# A nanobody interface with a desulfoferrodoxin domain

The target was a desulfoferrodoxin ferrous iron-binding domain-containing protein from Candidatus Falkowbacteria.

Target sequence: MEPQKMKDIFNPNDLEKKHTPVIERLGGDKVLVRVGIIPHVMEEAHYIESIELYCNKALIEKKGLKSGMPAEAEFTVVELKEEDVLMARETCNLHGYWESI

Starting nanobody, numbered sequentially like the target: QVQLVESGGGLVQPGGSLRLSCAASGFSDNFVGLNWYRQVPGQGLEWVTSIDSSGETYYADSVKGRFTVSRDNPKSTVSLQMNSLKPEDTGVYYCMALFLAPRSTLHWGQGTQVTVSS

The predicted pose of the binder on its target:
Amino acid sequence: MEPQKMKDIFNPNDLEKKHTPVIERLGGDKVLVRVGIIPHVMEEAHYIESIELYCNKALIEKKGLKSGMPAEAEFTVVELKEEDVLMARETCNLHGYWESI
Amino acid sequence: QVQLVESGGGLVQPGGSLRLSCAASGFSDNFVGLNWYRQVPGQGLEWVTSIDSSGETYYADSVKGRFTVSRDNPKSTVSLQMNSLKPEDTGVYYCMALFLAPRSTLHWGQGTQVTVSS
């Protein structure tokens, strides 16, 4: 399945604001992924089911989430280098599959 | 260089008000939002409110109706008006600027302490 992606970062629609994963390098080998630029709800009927992190196109890990948790996940990328290219994806139970910028 | 400096924190009684400011410098015009987060004792970092580049505002359920985010100085300052403060609002408040291109970059301020206590 092809992930959905924000089309225009300067004029995103509401769905894009809430579903585009945002990647933060915390220092060392730690990476935090949050779902969306506006945090996504985590309710029983509407929540983020999972977050995936890729490094240089290789899947590092897929982490499952439950309603009531924050819409985020922390990952460890062994020997993470500044030049490594990170990409994240997330699955929403109502709004499908989304990819970071 | 992007720099963010929070100010306006302090000690206030329950039911009181504070106004926080985030002074931003070094911005290019490509940021996508300015955000307030807080570090509450015994909890992780919690999103509080956002104002995007178009001026649209968003609030966590826990602060809706009590907090208002606005641009006080349209070029460089975002303010957070906090009314009806509760002890659970105690924490270190950070502003964060988000840029998405060419990849996501987050810039955090140093934080300002808010303490709500009788």

All structures and changes in binding were computed, and none was checked by experiment.

## The tip of CDR3

The first mutant, Pro102→Arg, replaced a binder proline that had no stable contact with the target. It was predicted to bind far more weakly than the starting design. The arginine only grazed target Ile101, and binder Ser104 lost its hydrogen bond to the backbone of target Ile23. The rigid proline may have helped to shape the loop.

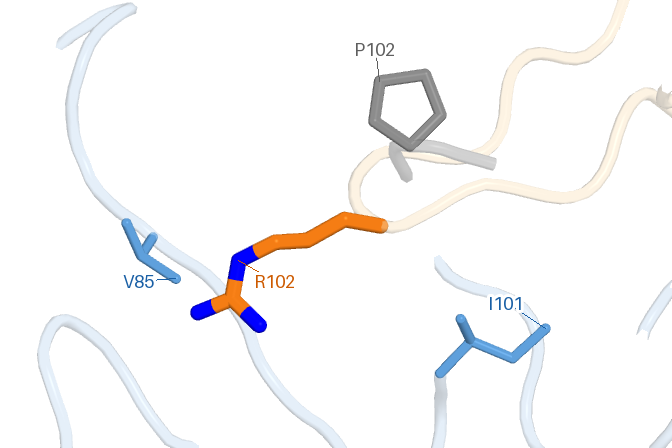
Pro102→Arg near target Val85 and Ile101, with the old side chain in gray, the new one in orange and target residues in blue. Here and below, any dashes link polar atoms that lie close in one sampled model; the text follows the consensus of the predictions, so the two can differ.

Arg103→Ser removed a side chain that formed a salt bridge with target Glu82 but lay near the like-charged Arg25. The substitution was predicted to diminish binding sharply, and no reliable binding mode emerged. The starting design may have depended on that bridge.

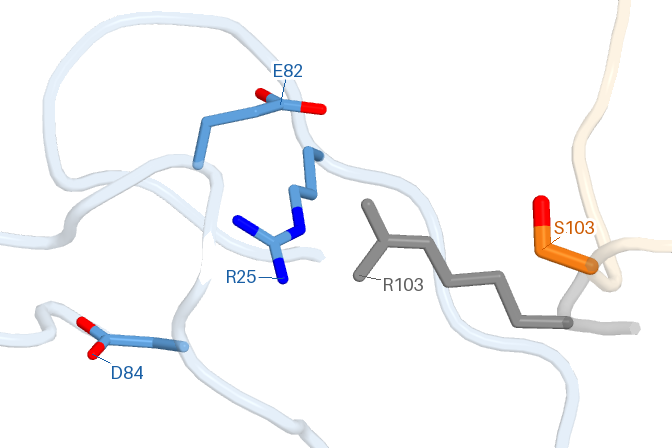
Arg103→Ser, overlaid on the earlier pose, with target Arg25, Glu82 and Asp84.

In Asn30→Asp/Asp52→Lys/Leu100→Pro/Arg103→Lys, the original residues had touched, respectively, target Phe10, Lys17, a nonpolar patch (Met6, Ile9, Ile37 and Ile101) and Glu82. This was a much poorer predicted binder and could not be placed with confidence. A lysine facing target Lys17 and a proline constraining CDR3 were both plausible causes.

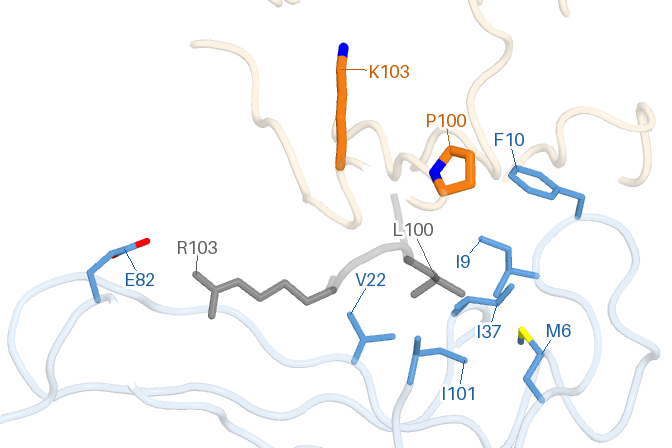
Leu100→Pro/Arg103→Lys, overlaid on the earlier pose, with target Met6, Ile9, Ile37, Glu82 and Ile101.

## CDR1 and its neighbors

Gly33→Phe added a side chain where the binder had made no lasting contact. It was predicted to boost binding, and the mutant became the best design so far. The ring lay against target Lys17, Ile37 and Ile38, probably covering nonpolar surface that glycine had left open. Binder Phe31 also gained contact with target Phe10 and Pro12, and Tyr58 formed a hydrogen bond to target Asp14. The Arg103 salt bridge and the Ser104 hydrogen bond disappeared, so neither seemed essential in this design.

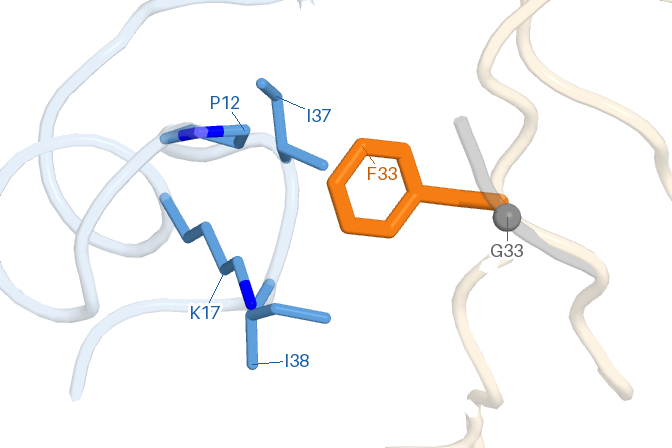
Gly33→Phe with target Pro12, Lys17, Ile37 and Ile38.

Phe31→Ile exchanged the ring resting on target Phe10 and Pro12 for a smaller, branched group. Predicted binding was essentially unchanged, and the Phe33 design was retained. The isoleucine made no persistent contact, suggesting that this design could spare the ring.

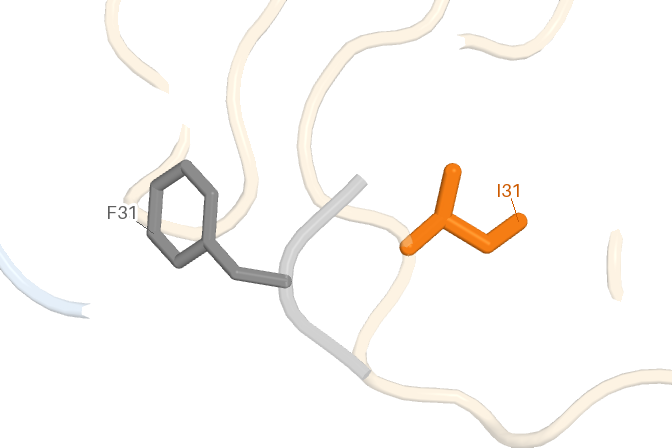
Phe31→Ile, with the old binder overlaid on the new pose and no target residue close enough to draw.

Phe33→Tyr/Ser50→Glu/Leu98→Phe/Leu106→Ile altered the ring on target Lys17, Ile37 and Ile38, a serine grazing Ile38, and leucines touching Val22 and Ile37 (Leu98) or Val22 and Glu24 (Leu106). The mutant was predicted to bind much more weakly, with no dependable pose. A hydroxyl and a charge beside nonpolar surface could have been costly, as could the bulk at position 98.

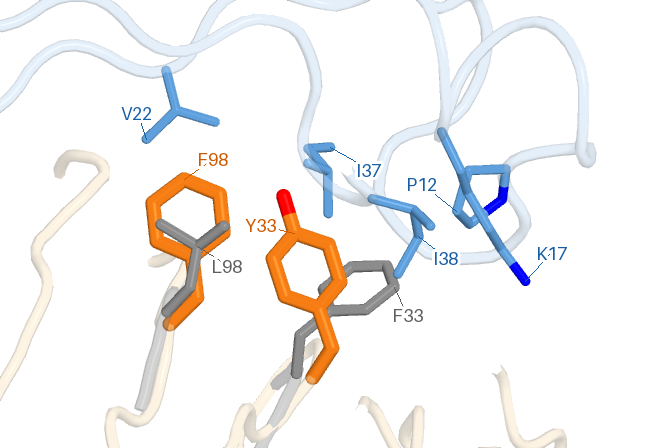
Phe33→Tyr/Leu98→Phe, overlaid on the earlier pose, with target Lys17, Val22, Ile37 and Ile38.

## The leucines of CDR3

Glu56→Arg/Leu98→Val/Leu100→Tyr/Leu106→Thr replaced a glutamate that paired with target Lys17 near Asp14, along with the leucines covering the target from Met6 and Ile9 across to Val22 and Glu24. Together these were predicted to diminish binding greatly, and the complex could not be modelled reliably. Repulsion from target Lys17 and a poorer nonpolar fit may both have contributed.

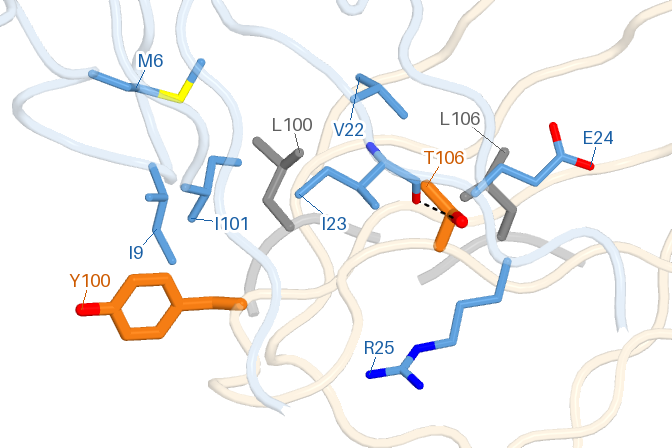
Leu100→Tyr/Leu106→Thr with target Met6, Ile9, Val22, Glu24 and Ile101.

Phe31→Gln/Phe33→Ser/Leu98→Ser/Leu106→Met changed both CDR1 rings and the two leucines that met target Val22. The result was a far poorer predicted binder without a well-defined pose. Polar replacements probably left much of the target's nonpolar surface, including Ile37 and Ile38, uncovered.

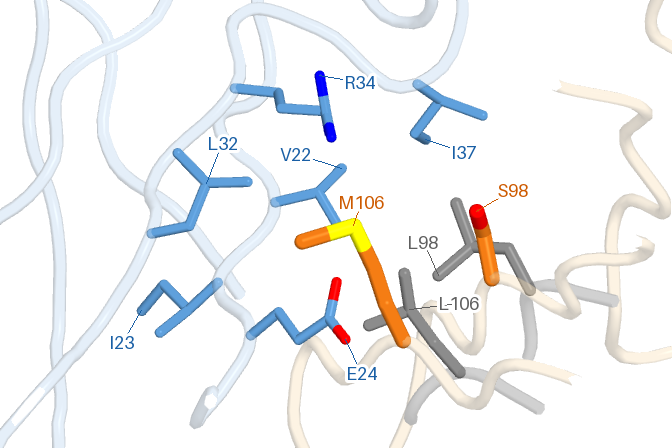
Leu98→Ser/Leu106→Met with target Val22, Glu24, Arg34 and Ile37.

Tyr58→Val/Leu100→Phe/Ala101→Ile/Leu106→Trp removed a tyrosine that touched target Ile38 and hydrogen-bonded to Asp14 and Lys17, and enlarged the CDR3 residues facing target Ile9 and Val22. This mutant was predicted to bind far more weakly. Binder Val58 kept only the Ile38 contact, Phe100 lost target Met6 and Ile37, and the new isoleucine and Phe31 were both disengaged. Trp106 reached target Ile23 and Arg34 as well, but apparently could not offset those losses.

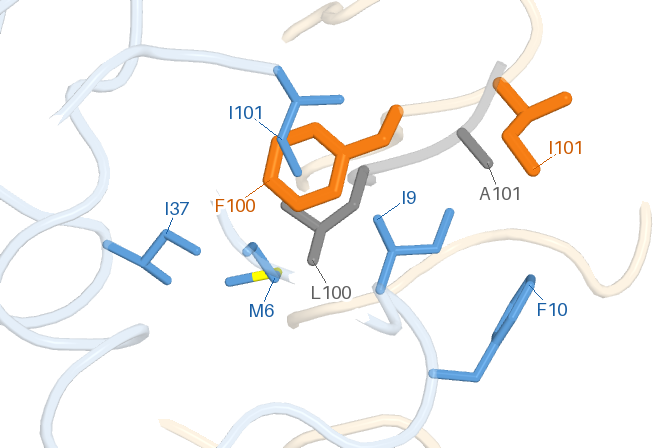
Leu100→Phe/Ala101→Ile with target Met6, Ile9, Ile37 and Ile101.

Leu100→Phe was then made alone, at the residue touching target Met6, Ile9, Ile37 and Ile101. It was predicted to diminish binding. The ring met the same partners, while binder Leu106 lost target Val22. The contacts explained little, although the larger side chain may have nudged the loop.

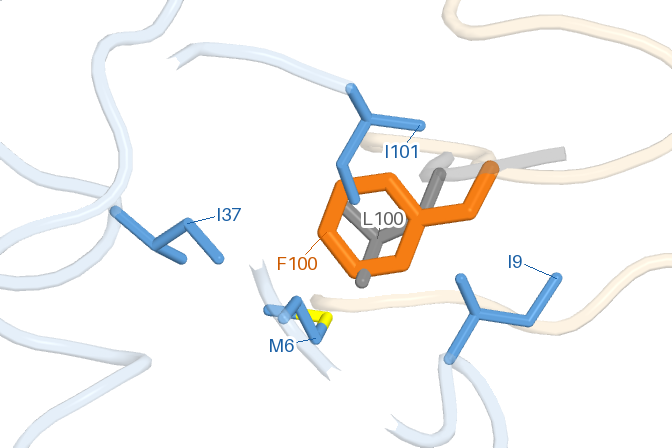
Leu100→Phe with target Met6, Ile9, Ile37 and Ile101.

## Contacts across the three loops

Asn30→Thr/Glu56→His/Leu98→Ile/Ala101→Gly changed an asparagine by then out of contact, the glutamate near target Asp14 and Lys17, the leucine on Val22 and Ile37, and an alanine on Ile9. The mutant was predicted to bind more tightly and became the best design so far, carrying all four substitutions forward. His56 hydrogen-bonded to target Lys17, and Ile98 kept the leucine's partners. Thr30 remained free, and Gly101 only brushed the target. Binder Leu100 lost target Ile37 and Ile101, and Trp47 lost target Ile38. Relief of repulsion from target Asp14 was a plausible benefit, but no substitution could be credited individually.

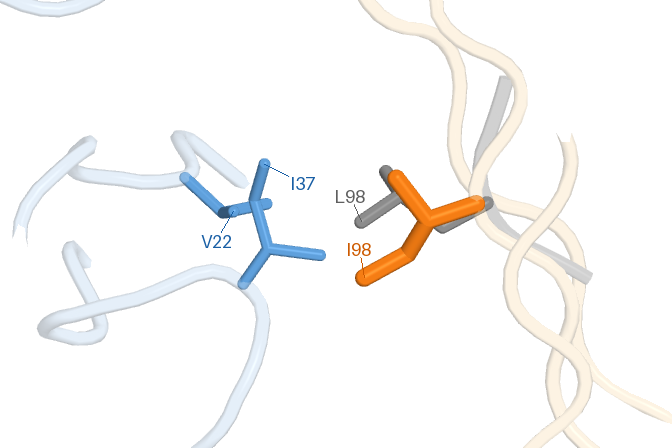
Leu98→Ile with target Val22 and Ile37.

Phe31→Ile was repeated in this background, where the ring still touched target Phe10 and Pro12. This time it gave a poorer predicted binder. Ile31 again made no stable contact, and His56 lost its bond to target Lys17, although Leu100 regained target Ile37. The value of the ring apparently depended on the rest of the interface.

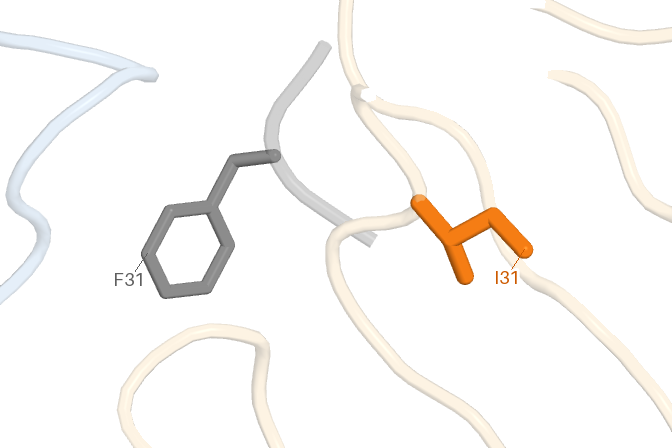
Phe31→Ile, with the old binder overlaid on the new pose and no target residue near enough to show.

Ile98→Ser/Leu100→Tyr/Ser104→Val/Leu106→Val replaced the residues on target Val22 and Ile37, on Met6 and Ile9, near Ile101 and on Glu24, respectively. A steep fall in binding was predicted, and no convincing pose was found. A small polar residue at 98 and a large ring at 100 probably suited the nonpolar surface badly.

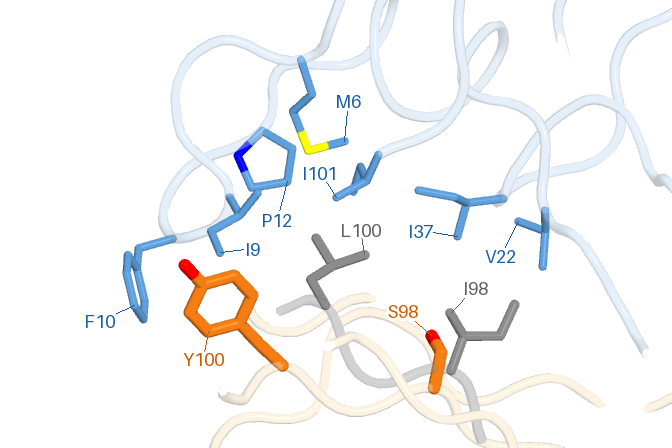
Ile98→Ser/Leu100→Tyr, overlaid on the earlier pose, with target Met6, Ile9, Val22 and Ile37.

## The surroundings of target Lys17

Phe31→Ile/His56→Thr/Tyr58→Asp/Pro102→Arg altered the ring on target Phe10 and Pro12, two hydrogen-bonding partners of Lys17, and a proline skimming Ile9 and Ile101. The combination was predicted to diminish binding severely. Asp58 formed a salt bridge with target Lys17 but sat near the like-charged Asp14. Thr56 hardly reached Lys17, Ile31 and Arg102 made no lasting contact, and the binder shifted, taking Phe33 off target Ile38. Any benefit from the new bridge was apparently outweighed.

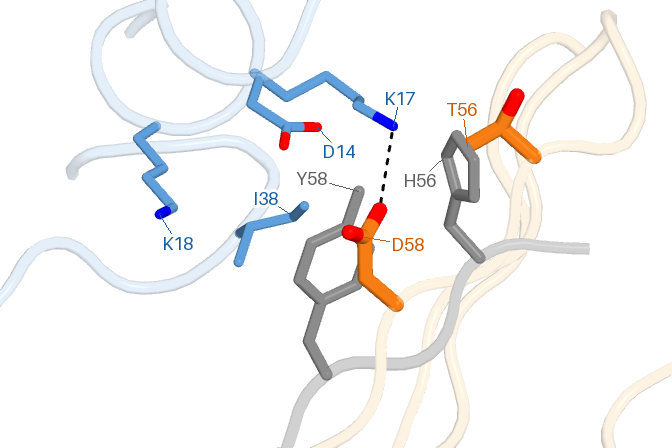
His56→Thr/Tyr58→Asp with target Asp14, Lys17, Lys18 and Ile38.

His56→Trp enlarged a ring that hydrogen-bonded to target Lys17. The mutant was predicted to bind more weakly. Tryptophan only grazed the lysine, probably because it lacks the acceptor nitrogen of histidine.

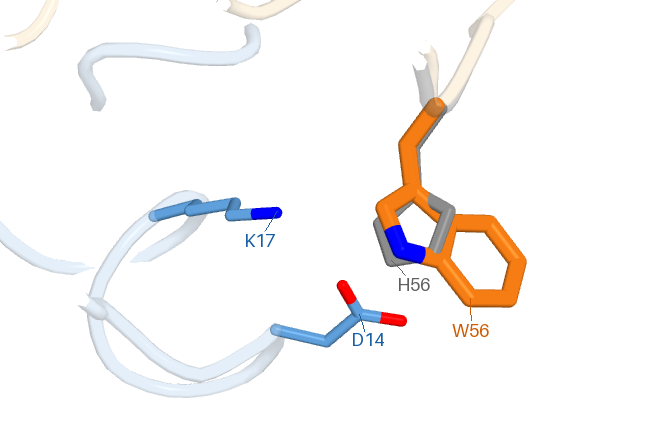
His56→Trp with target Asp14 and Lys17.

Phe31→Leu/Asp52→Ser/Ile98→Tyr/Ser104→Ala changed the residues that touched target Phe10 and Pro12, formed a salt bridge to Lys17, covered Val22 and Ile37, and brushed Ile101. This was a much poorer predicted binder. Tyr98 kept its partners, but the other new residues had no stable contacts, and His56 lost its hydrogen bond. Weakened pairing with target Lys17 was a likely contributor.

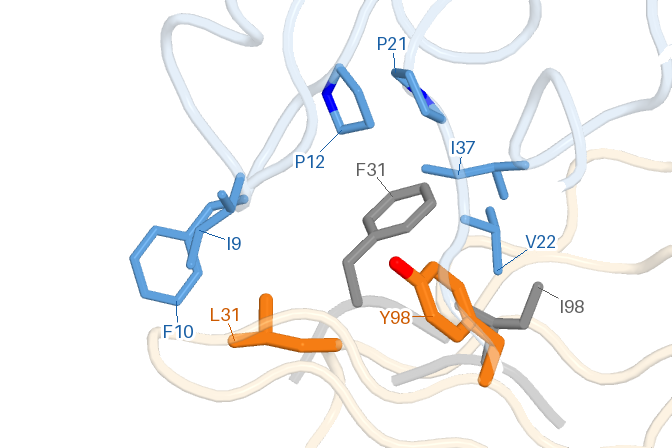
Phe31→Leu/Ile98→Tyr with target Phe10, Pro12, Val22 and Ile37.

Asp52→Asn neutralized the salt-bridge partner of target Lys17 while preserving its size. It was predicted to diminish binding drastically, leaving no trustworthy pose. Because the two side chains have nearly the same shape, the negative charge was probably what mattered.

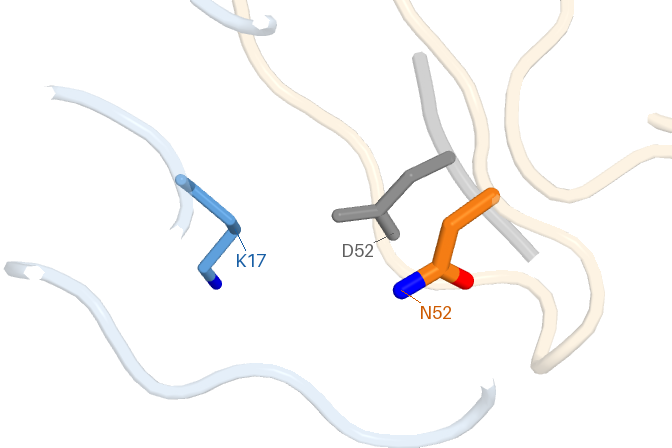
Asp52→Asn with target Lys17.

## The edges of the interface

Phe31→Ile/Ser50→Lys/Pro102→Phe/Leu106→Tyr replaced the ring on target Phe10 and Pro12, residues lightly touching Ile38 (Ser50) or Ile9 and Ile101 (Pro102), and the leucine on Glu24. The mutant was predicted to bind far more weakly and could not be positioned reliably. A charge beside target Ile38 or a reshaped CDR3 might have been responsible.

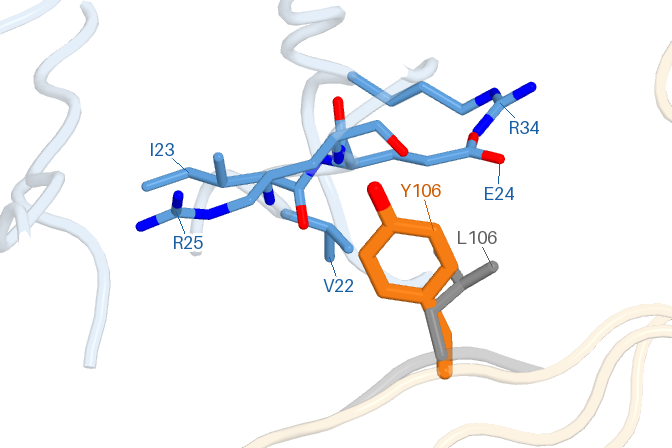
Leu106→Tyr, overlaid on the earlier pose, with target Val22, Glu24 and Arg34.

## The interface as a whole

The best design overall carried Asn30→Thr/Gly33→Phe/Glu56→His/Leu98→Ile/Ala101→Gly. It was predicted to bind far more tightly than the starting nanobody, through a confidently modelled interface.

Its sequence was: QVQLVESGGGLVQPGGSLRLSCAASGFSDTFVFLNWYRQVPGQGLEWVTSIDSSGHTYYADSVKGRFTVSRDNPKSTVSLQMNSLKPEDTGVYYCMAIFLGPRSTLHWGQGTQVTVSS

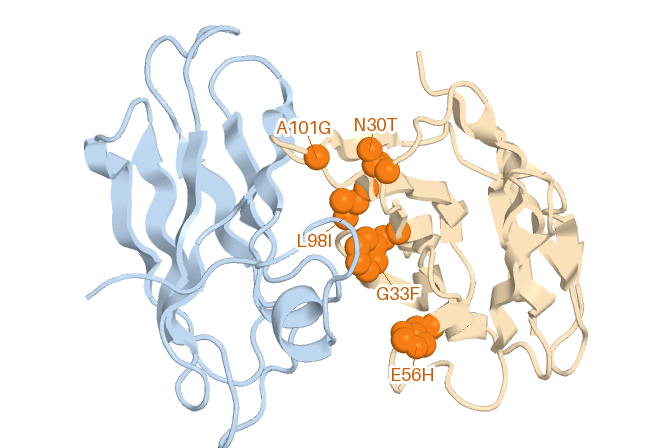
The final complex, with the target in pale blue, the binder in pale orange and side chains that differ from the start as orange spheres.

The predictions favored a polar cluster around target Lys17. It comprised a negative charge at binder position 52, a hydrogen-bond acceptor such as His56, and Tyr58, which also reached target Asp14 and Ile38. They likewise favored nonpolar cover, with Phe33 on target Ile37 and Ile38, an aliphatic residue at 98 on Val22 and Ile37, and Leu100 on Met6 and Ile9. Phe31 on target Phe10 and Pro12 mattered in the final background. Binder Trp47 on target Pro39, and Leu106 and Trp108 on target Glu24, completed the interface, although the tryptophans were never varied.

Single substitutions argued against neutralizing Asp52, placing tryptophan at 56 or phenylalanine at 100, and, in the starting design, introducing Arg102 or Ser103. Charges at 50, polar or aromatic residues at 98 and replacements of Leu106 appeared only in combined mutants with weaker predicted binding, so the case for avoiding them was less certain.